# Reading a nanobody interface, replacement by replacement

The starting design is a 118-residue nanobody modelled against an actinomycete nickel-type superoxide dismutase maturation protease. Its CDR3 lies across a largely hydrophobic patch of strands, while CDR1 and CDR2 meet neighboring loops and a helix.

Target: MRIRTAALCCLAGAAALAAARRLRTVEVTGDSMLPGLRPGDWLIVRPGARPAPGALVVAEHPERRGLLIVKRASHRTGDGWWLESDNQRAAGRRDSWDFGAVPDALIVGRVAARYWPLPPARLRDG

Starting design: QVQLVESGGGLVQPGGSLRLSCAASGFTFGIDQMNWYRQVPGQGLEWVTSIWSDGSTSYADSVKGRFTVSRDNPKSTVSLQMNSLKPEDTGVYYCMAFTWDDGVTYHWGQGTQVTVSS

Backbone model:
């Protein structure tokens, strides 16, 4: 997985520029989020942003340190979130049905958009 | 070098209060999520509370209503106000944050001891 700092130059509103400087990028490498996210898609992520129900999130895999996964935050349960794959038929798929709710500290970012392939698309909650 | 330093621990009687502080330094960008954990004797590491840069918070059920987390973004500090302390709150309190540069790295402070005893 490759992470990049995205910087957006915006002549309107200083607040928008400050928010853009905190973005990261990740590449989708599996098919567990089909059909909405395909392998090779590049995503814009807001690091540390709190999830909402239906949001796409980046989490550290609770059983494999250093591995980032992209899932959908279904609902809050306990001190974390129930994370689900959009494609429940993906081979080797693992989500909260396999490892339970994921603590807030392991949810490291919230996906805002797909910027590759073109055309870009904003990704919405649920 | 990213560093987190906790302070404010001590000995307090049941029903008393303490205010912990966590000072953060060495970050390239601001930190969104800041967290408090505690190591309670005879139990594992336990999440206590989290606070995000927009001021939103989340609390463990065992501390909700008694503990209040707050942050001062210009000073890069997070505080934990602990009221109505109980013996089961005894433990070492750690702050934790993560950074996302080349990958995600978790940063922990050295911890500060809180002892609630009559």
């Amino acid at each position: 997985m490759r992470i990049r700092t995205a910087a957006l130059c915006c002549l309107a509103g200083a607040a928008a520029l400050a928010a853009a400087r905190r973005l990261r990028t990740v590449e989708v490498t599996g098919d567990s989020m089909l059909p909405g996210l395909r392998p090779g898609d590049w995503l814009i992520v807001r690091p540390g942003a709190r999830p909402a129900p239906g949001a796409l999130v980046v989490a550290e895999h609770p059983e494999r340190r250093g591995l980032l996964i992209v899932k959908r935050a279904s609902h809050r349960t306990g001190d974390g979130w129930w994370l689900e794959s959009d494609n429940q038929r993906a081979a080797g798929r693992r989500d909260s049905w396999d490892f339970g709710a994921v603590p807030d500290a392991l949810i490291v970012g919230r996906v805002a958009a797909r910027y590759w392939p073109l055309p870009p698309a904003r990704l919405r909650d649920g | 070098q990213v560093q987190l330093v906790e302070s404010g621990g001590g000995l307090v009687q049941p029903g008393g209060s303490l205010r912990l502080s966590c000072a953060a330094s060495g970050f390239t960008f601001g930190i969104d999520q800041m967290n408090w954990y505690r190591q309670v004797p005879g139990q594992g590491l336990e999440w206590v509370t989290s606070i995000w840069s927009d001021g939103s918070t989340s609390y463990a059920d065992s501390v909700k209503g008694r503990f209040t987390v707050s942050r001062d973004n210009p000073k890069s500090t997070v505080s934990l106000q602990m009221n109505s302390l109980k013996p089961e709150d005894t433990g070492v309190y750690y702050c934790m944050a993560f950074t996302w540069d080349d990958g995600v790295t978790y940063h922990w402070g050295q911890g500060t001891q809180v002892t609630v005893s009559s």

Every structure and binding effect here is computed, not measured. Numbering is sequential along each chain, without an antibody scheme. Each design is compared with the reference, the best so far, initially the starting design.

## F to E at position 29

Q: In CDR1, F29 grazes target R21, R22 and R24. Is E expected to enhance or reduce affinity?

A: Expected to reduce it sharply, leaving no reliable pose. Although glutamate could pair with arginines, the ring may support the loop's shape.

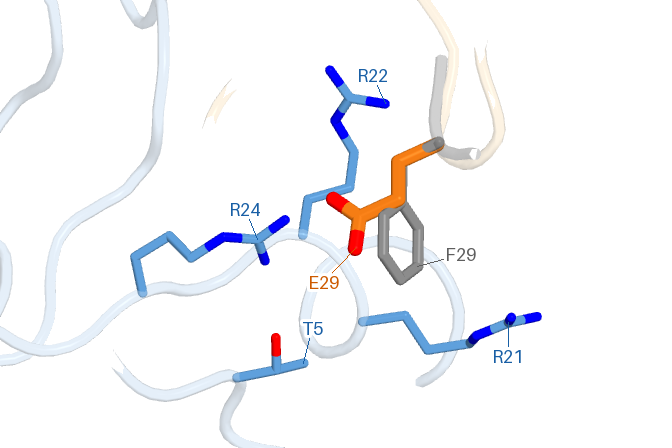
F to E at 29 near target R21, R22 and R24, with the old side chain gray, the new orange and target residues blue. Dashes in these pictures mark polar contacts in a single prediction; a bond that most other predictions lack is treated as absent in the text.

## G to D at position 103

Q: In CDR3, G103 makes no lasting target contact. Does D make a better or worse predicted binder?

A: Much worse, with no dependable placement. Contacts cannot explain this; perhaps the loop needs glycine's backbone freedom.

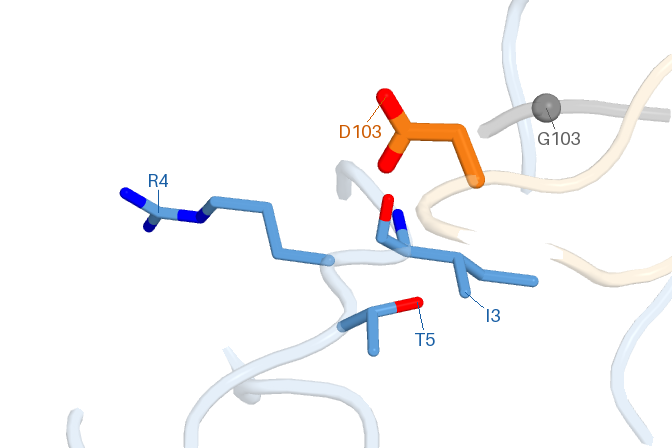
G to D at 103 near target I3, R4 and T5.

## W to Q at position 52

Q: In CDR2, W52 hydrogen-bonds to the target's G48 backbone and rests against its R50 and D104. Could Q cost some predicted grip?

A: Yes, it loosens greatly, and the pose becomes uncertain. Glutamine can donate hydrogen bonds but probably cannot replace the broad ring.

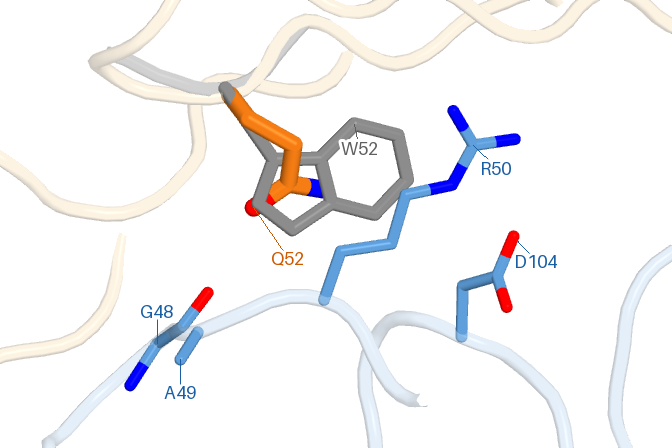
W to Q at 52 near target G48, R50 and D104.

## W to L at position 100

Q: In CDR3, W100 nestles among target R24, V26, V45, P47, V58, L68 and V108, its backbone hydrogen-bonding to R24. What is L's predicted binding consequence?

A: Decline, and a steep one, without a credible pose. Leucine is hydrophobic but likely too small for this patch.

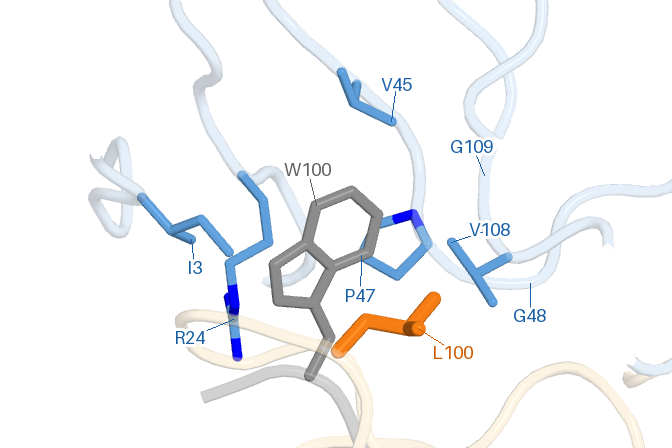
W to L at 100 near target R24, V45, P47 and V108.

## V to L at position 104

Q: In CDR3, V104 touches target L68 and V108. Should we expect L to raise or lower affinity?

A: Lower it. Leucine keeps V108 but loses L68, suggesting that valine's compact shape fits better.

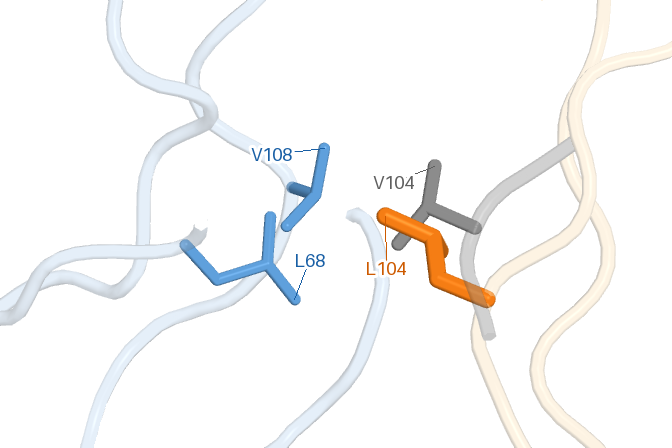
V to L at 104 near target L68 and V108.

## W to R at position 52

Q: W52 lies against target G48, R50 and D104. Is the predicted binder better or worse with R?

A: Far worse, with no settled pose. As with glutamine, the missing ring is the likely cause, and target R50 may also repel arginine.

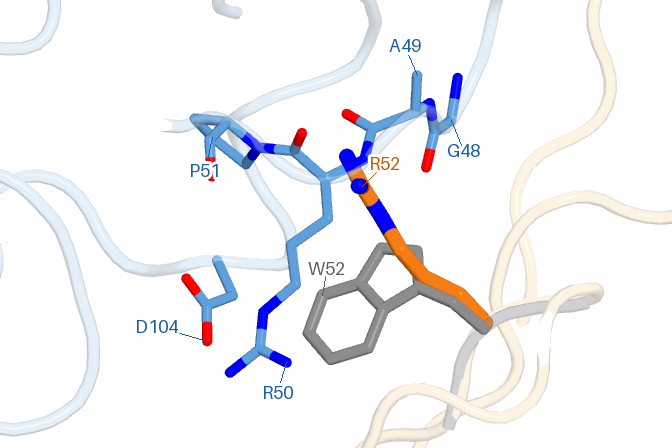
W to R at 52 near target G48, R50 and D104.

## W to Q at position 100

Q: W100 covers the hydrophobic patch around target V45 and V108. Could Q weaken the modelled grip?

A: Yes, severely; no convincing pose emerges. Together with leucine, this suggests a need for a large nonpolar surface.

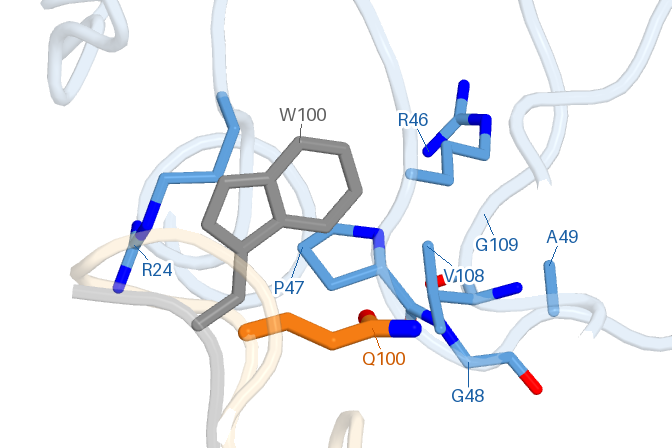
W to Q at 100 near target R24, P47 and V108.

## G to I at position 30

Q: In CDR1, G30 just brushes target R22. What verdict describes I's predicted effect on binding?

A: None. Isoleucine also only brushes R22, apparently adding little useful surface, so the reference stays.

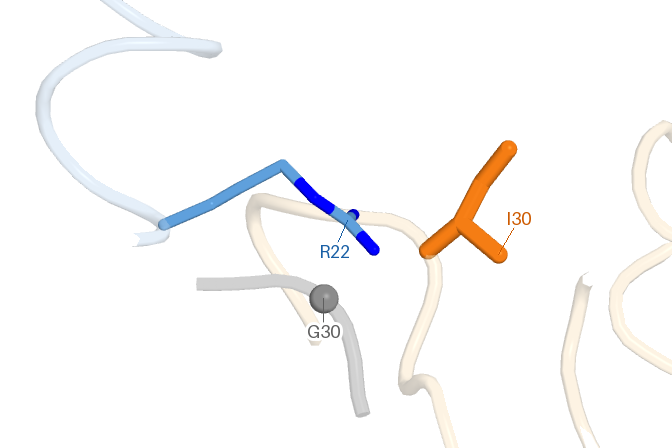
G to I at 30 near target R22.

## Y to F at position 106

Q: In CDR3, Y106 leans on target E60 and hydrogen-bonds to it and to the target's A105 backbone. Is F expected to enhance or reduce affinity?

A: To reduce it greatly, with no trustworthy pose. Only the hydroxyl is removed, so its hydrogen bonds probably matter.

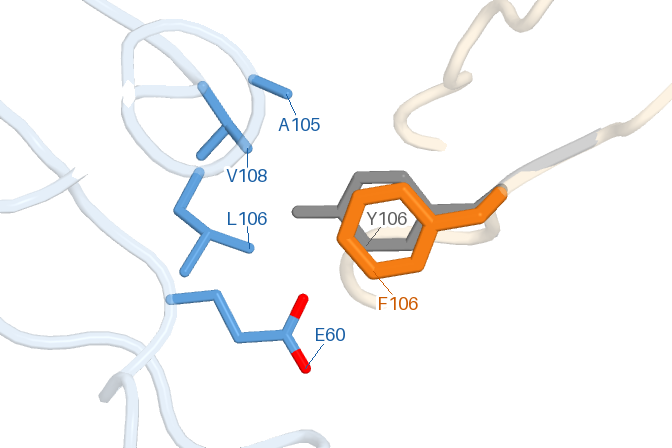
Y to F at 106 near target E60 and A105.

## S to A at position 56

Q: In CDR2, S56 lightly touches target R50. Would you predict a better or worse binder with A?

A: Neither; it stays comparable and is not kept. Alanine settles against R50 while binder W100 loses target L68, possibly an even trade.

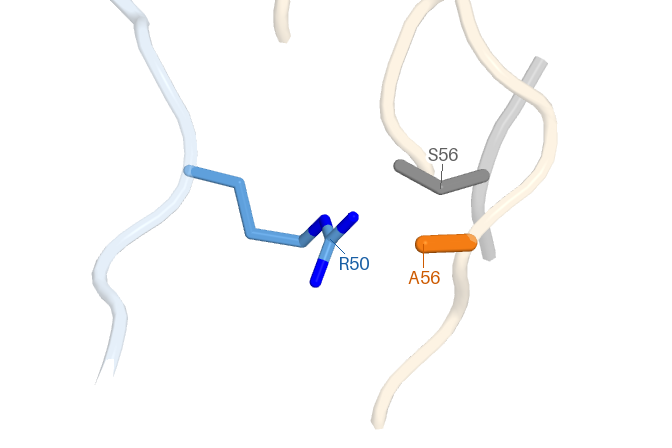
S to A at 56 near target R50.

## Y to T at position 106

Q: Y106 bridges target E60 and A105. Might T loosen the predicted grip?

A: Yes, drastically, leaving the placement unresolved. Threonine offers a hydroxyl but presumably lacks the reach that tyrosine's ring provides.

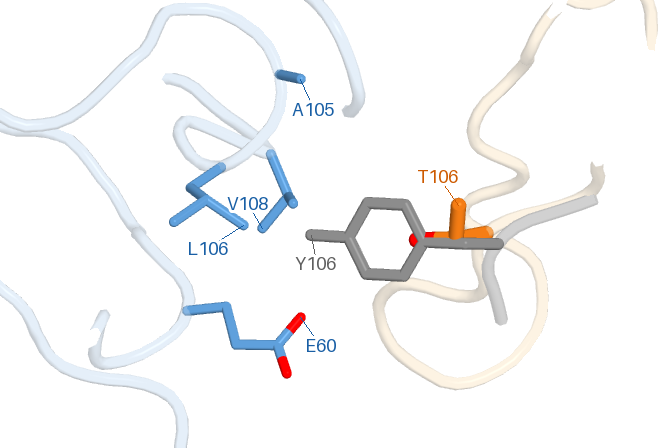
Y to T at 106 near target E60 and A105.

## G to N at position 30

Q: G30 skims target R22. What is N's computed binding consequence?

A: Decline, a large one, with no reliable pose. Isoleucine is tolerated, so bulk alone seems an unlikely cause, and the contacts offer no explanation.

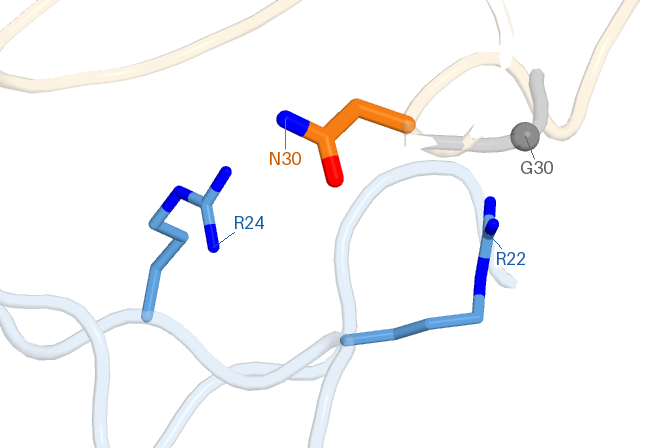
G to N at 30 near target R22 and R24.

## V to N at position 104

Q: V104 sits against target L68 and V108. Is affinity expected to rise or fall with N?

A: Fall. Asparagine keeps L68 but loses V108. Despite gains elsewhere, binder W52 and W100 lose hydrogen bonds to target G48 and R24. Like leucine, asparagine seems unable to reproduce valine's fit.

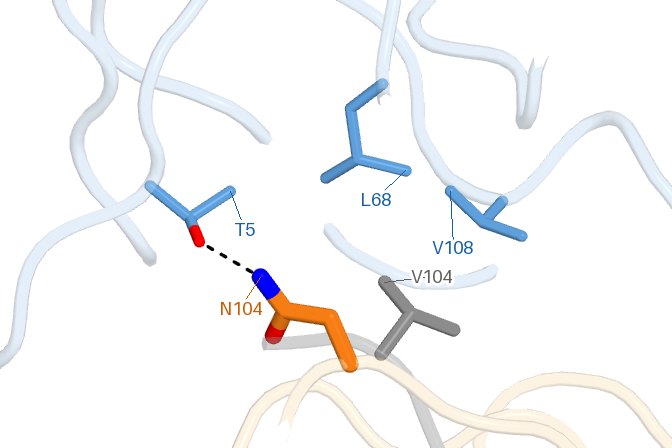
V to N at 104 near target L68 and V108.

## S to A at position 58

Q: In CDR2, S58 hydrogen-bonds to target R76. Does A give a better or worse predicted binder?

A: Better, and it becomes the reference. Alanine hardly reaches R76, and binder W52 loses its bond to target G48. However, binder F29, D32 and Q33 gain contacts with target R22, P47 and I107, respectively, so a favorable reseating may be responsible.

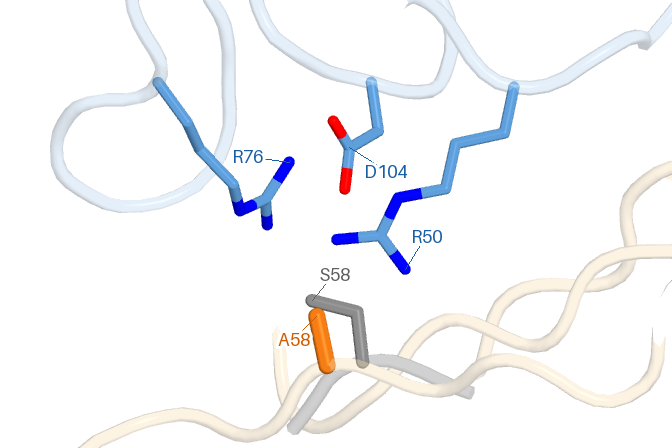
S to A at 58 near target R50, R76 and D104.

## Q to K at position 33

Q: In CDR1, Q33 now hydrogen-bonds to the target backbone at D104 and I107. Could K cost predicted grip?

A: Yes, a great deal. Lysine keeps the D104 bond and touches target G48, but loses I107. Binder S50 and W52 lose target D104, despite new bonds elsewhere. Glutamine's amide, both donor and acceptor, probably suits this backbone better.

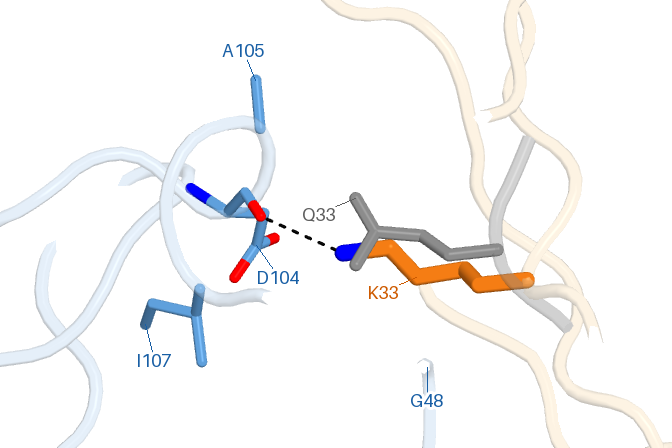
Q to K at 33 near target G48, D104 and I107.

## S to T at position 50

Q: In the reference's CDR2, S50 hydrogen-bonds to target D104. What does T predict for binding?

A: Improvement, making this the reference. Threonine keeps the bond and adds packing against D104, probably through its methyl group. Binder W52 also reaches target P51, and binder S53 hydrogen-bonds to the target's G48 backbone.

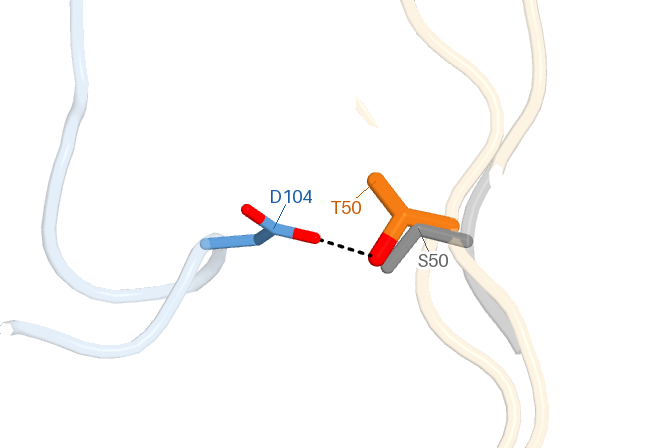
S to T at 50 near target D104.

## A to D at position 58

Q: Binder A58 scarcely meets target R76. Is D expected to enhance or reduce affinity?

A: To enhance it, so this replacement is kept too. Aspartate forms salt bridges with target R50 and R76, which likely outweigh repulsion from nearby target D104. Binder T57 loses its bond to R50, while binder S53 gains one to target A49.

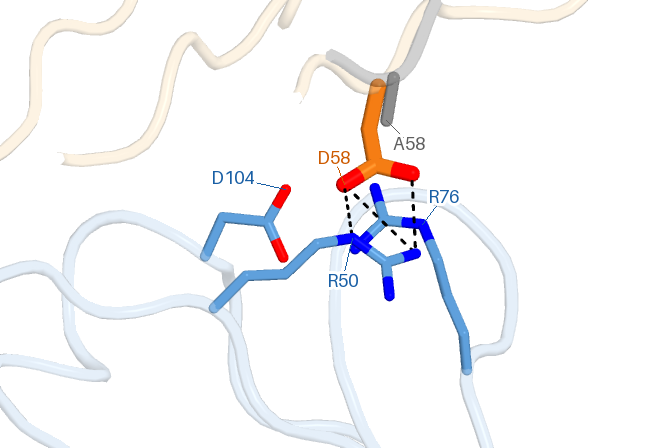
A to D at 58 near target R50, R76 and D104.

## What this target wants

The best design carries S to T at position 50 and S to D at position 58, reached through A. Its modelled interface is confident, and its predicted binding is far better than at the start.

Final design: QVQLVESGGGLVQPGGSLRLSCAASGFTFGIDQMNWYRQVPGQGLEWVTTIWSDGSTDYADSVKGRFTVSRDNPKSTVSLQMNSLKPEDTGVYYCMAFTWDDGVTYHWGQGTQVTVSS

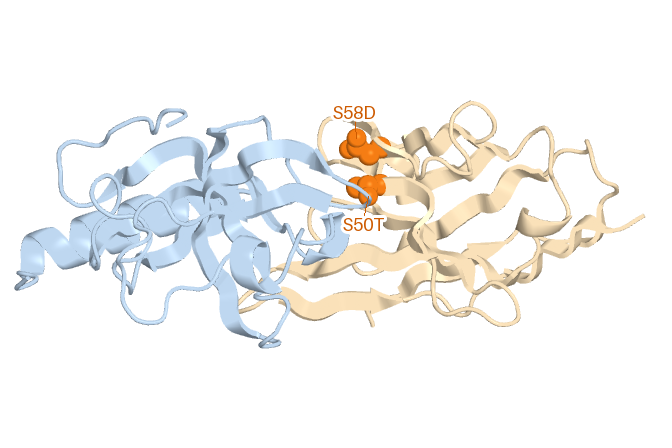
The whole final complex, target pale blue and binder pale orange, with changed side chains as orange spheres.

The predictions favor a large aromatic W100 and compact V104 on the target's hydrophobic strands, with Y106 extending a hydroxyl toward target E60 and A105. Around target D104, they favor the binder's W52 ring, Q33 amide and T50 hydroxyl and methyl. An acidic residue at binder position 58 suits target R50 and R76.

They disfavor smaller replacements for the binder's tryptophans or Y106, L or N at 104, N at 30, and charges at 29, 33, 52 or 103. Even binder positions with little target contact, such as F29 and G103, can be costly to change.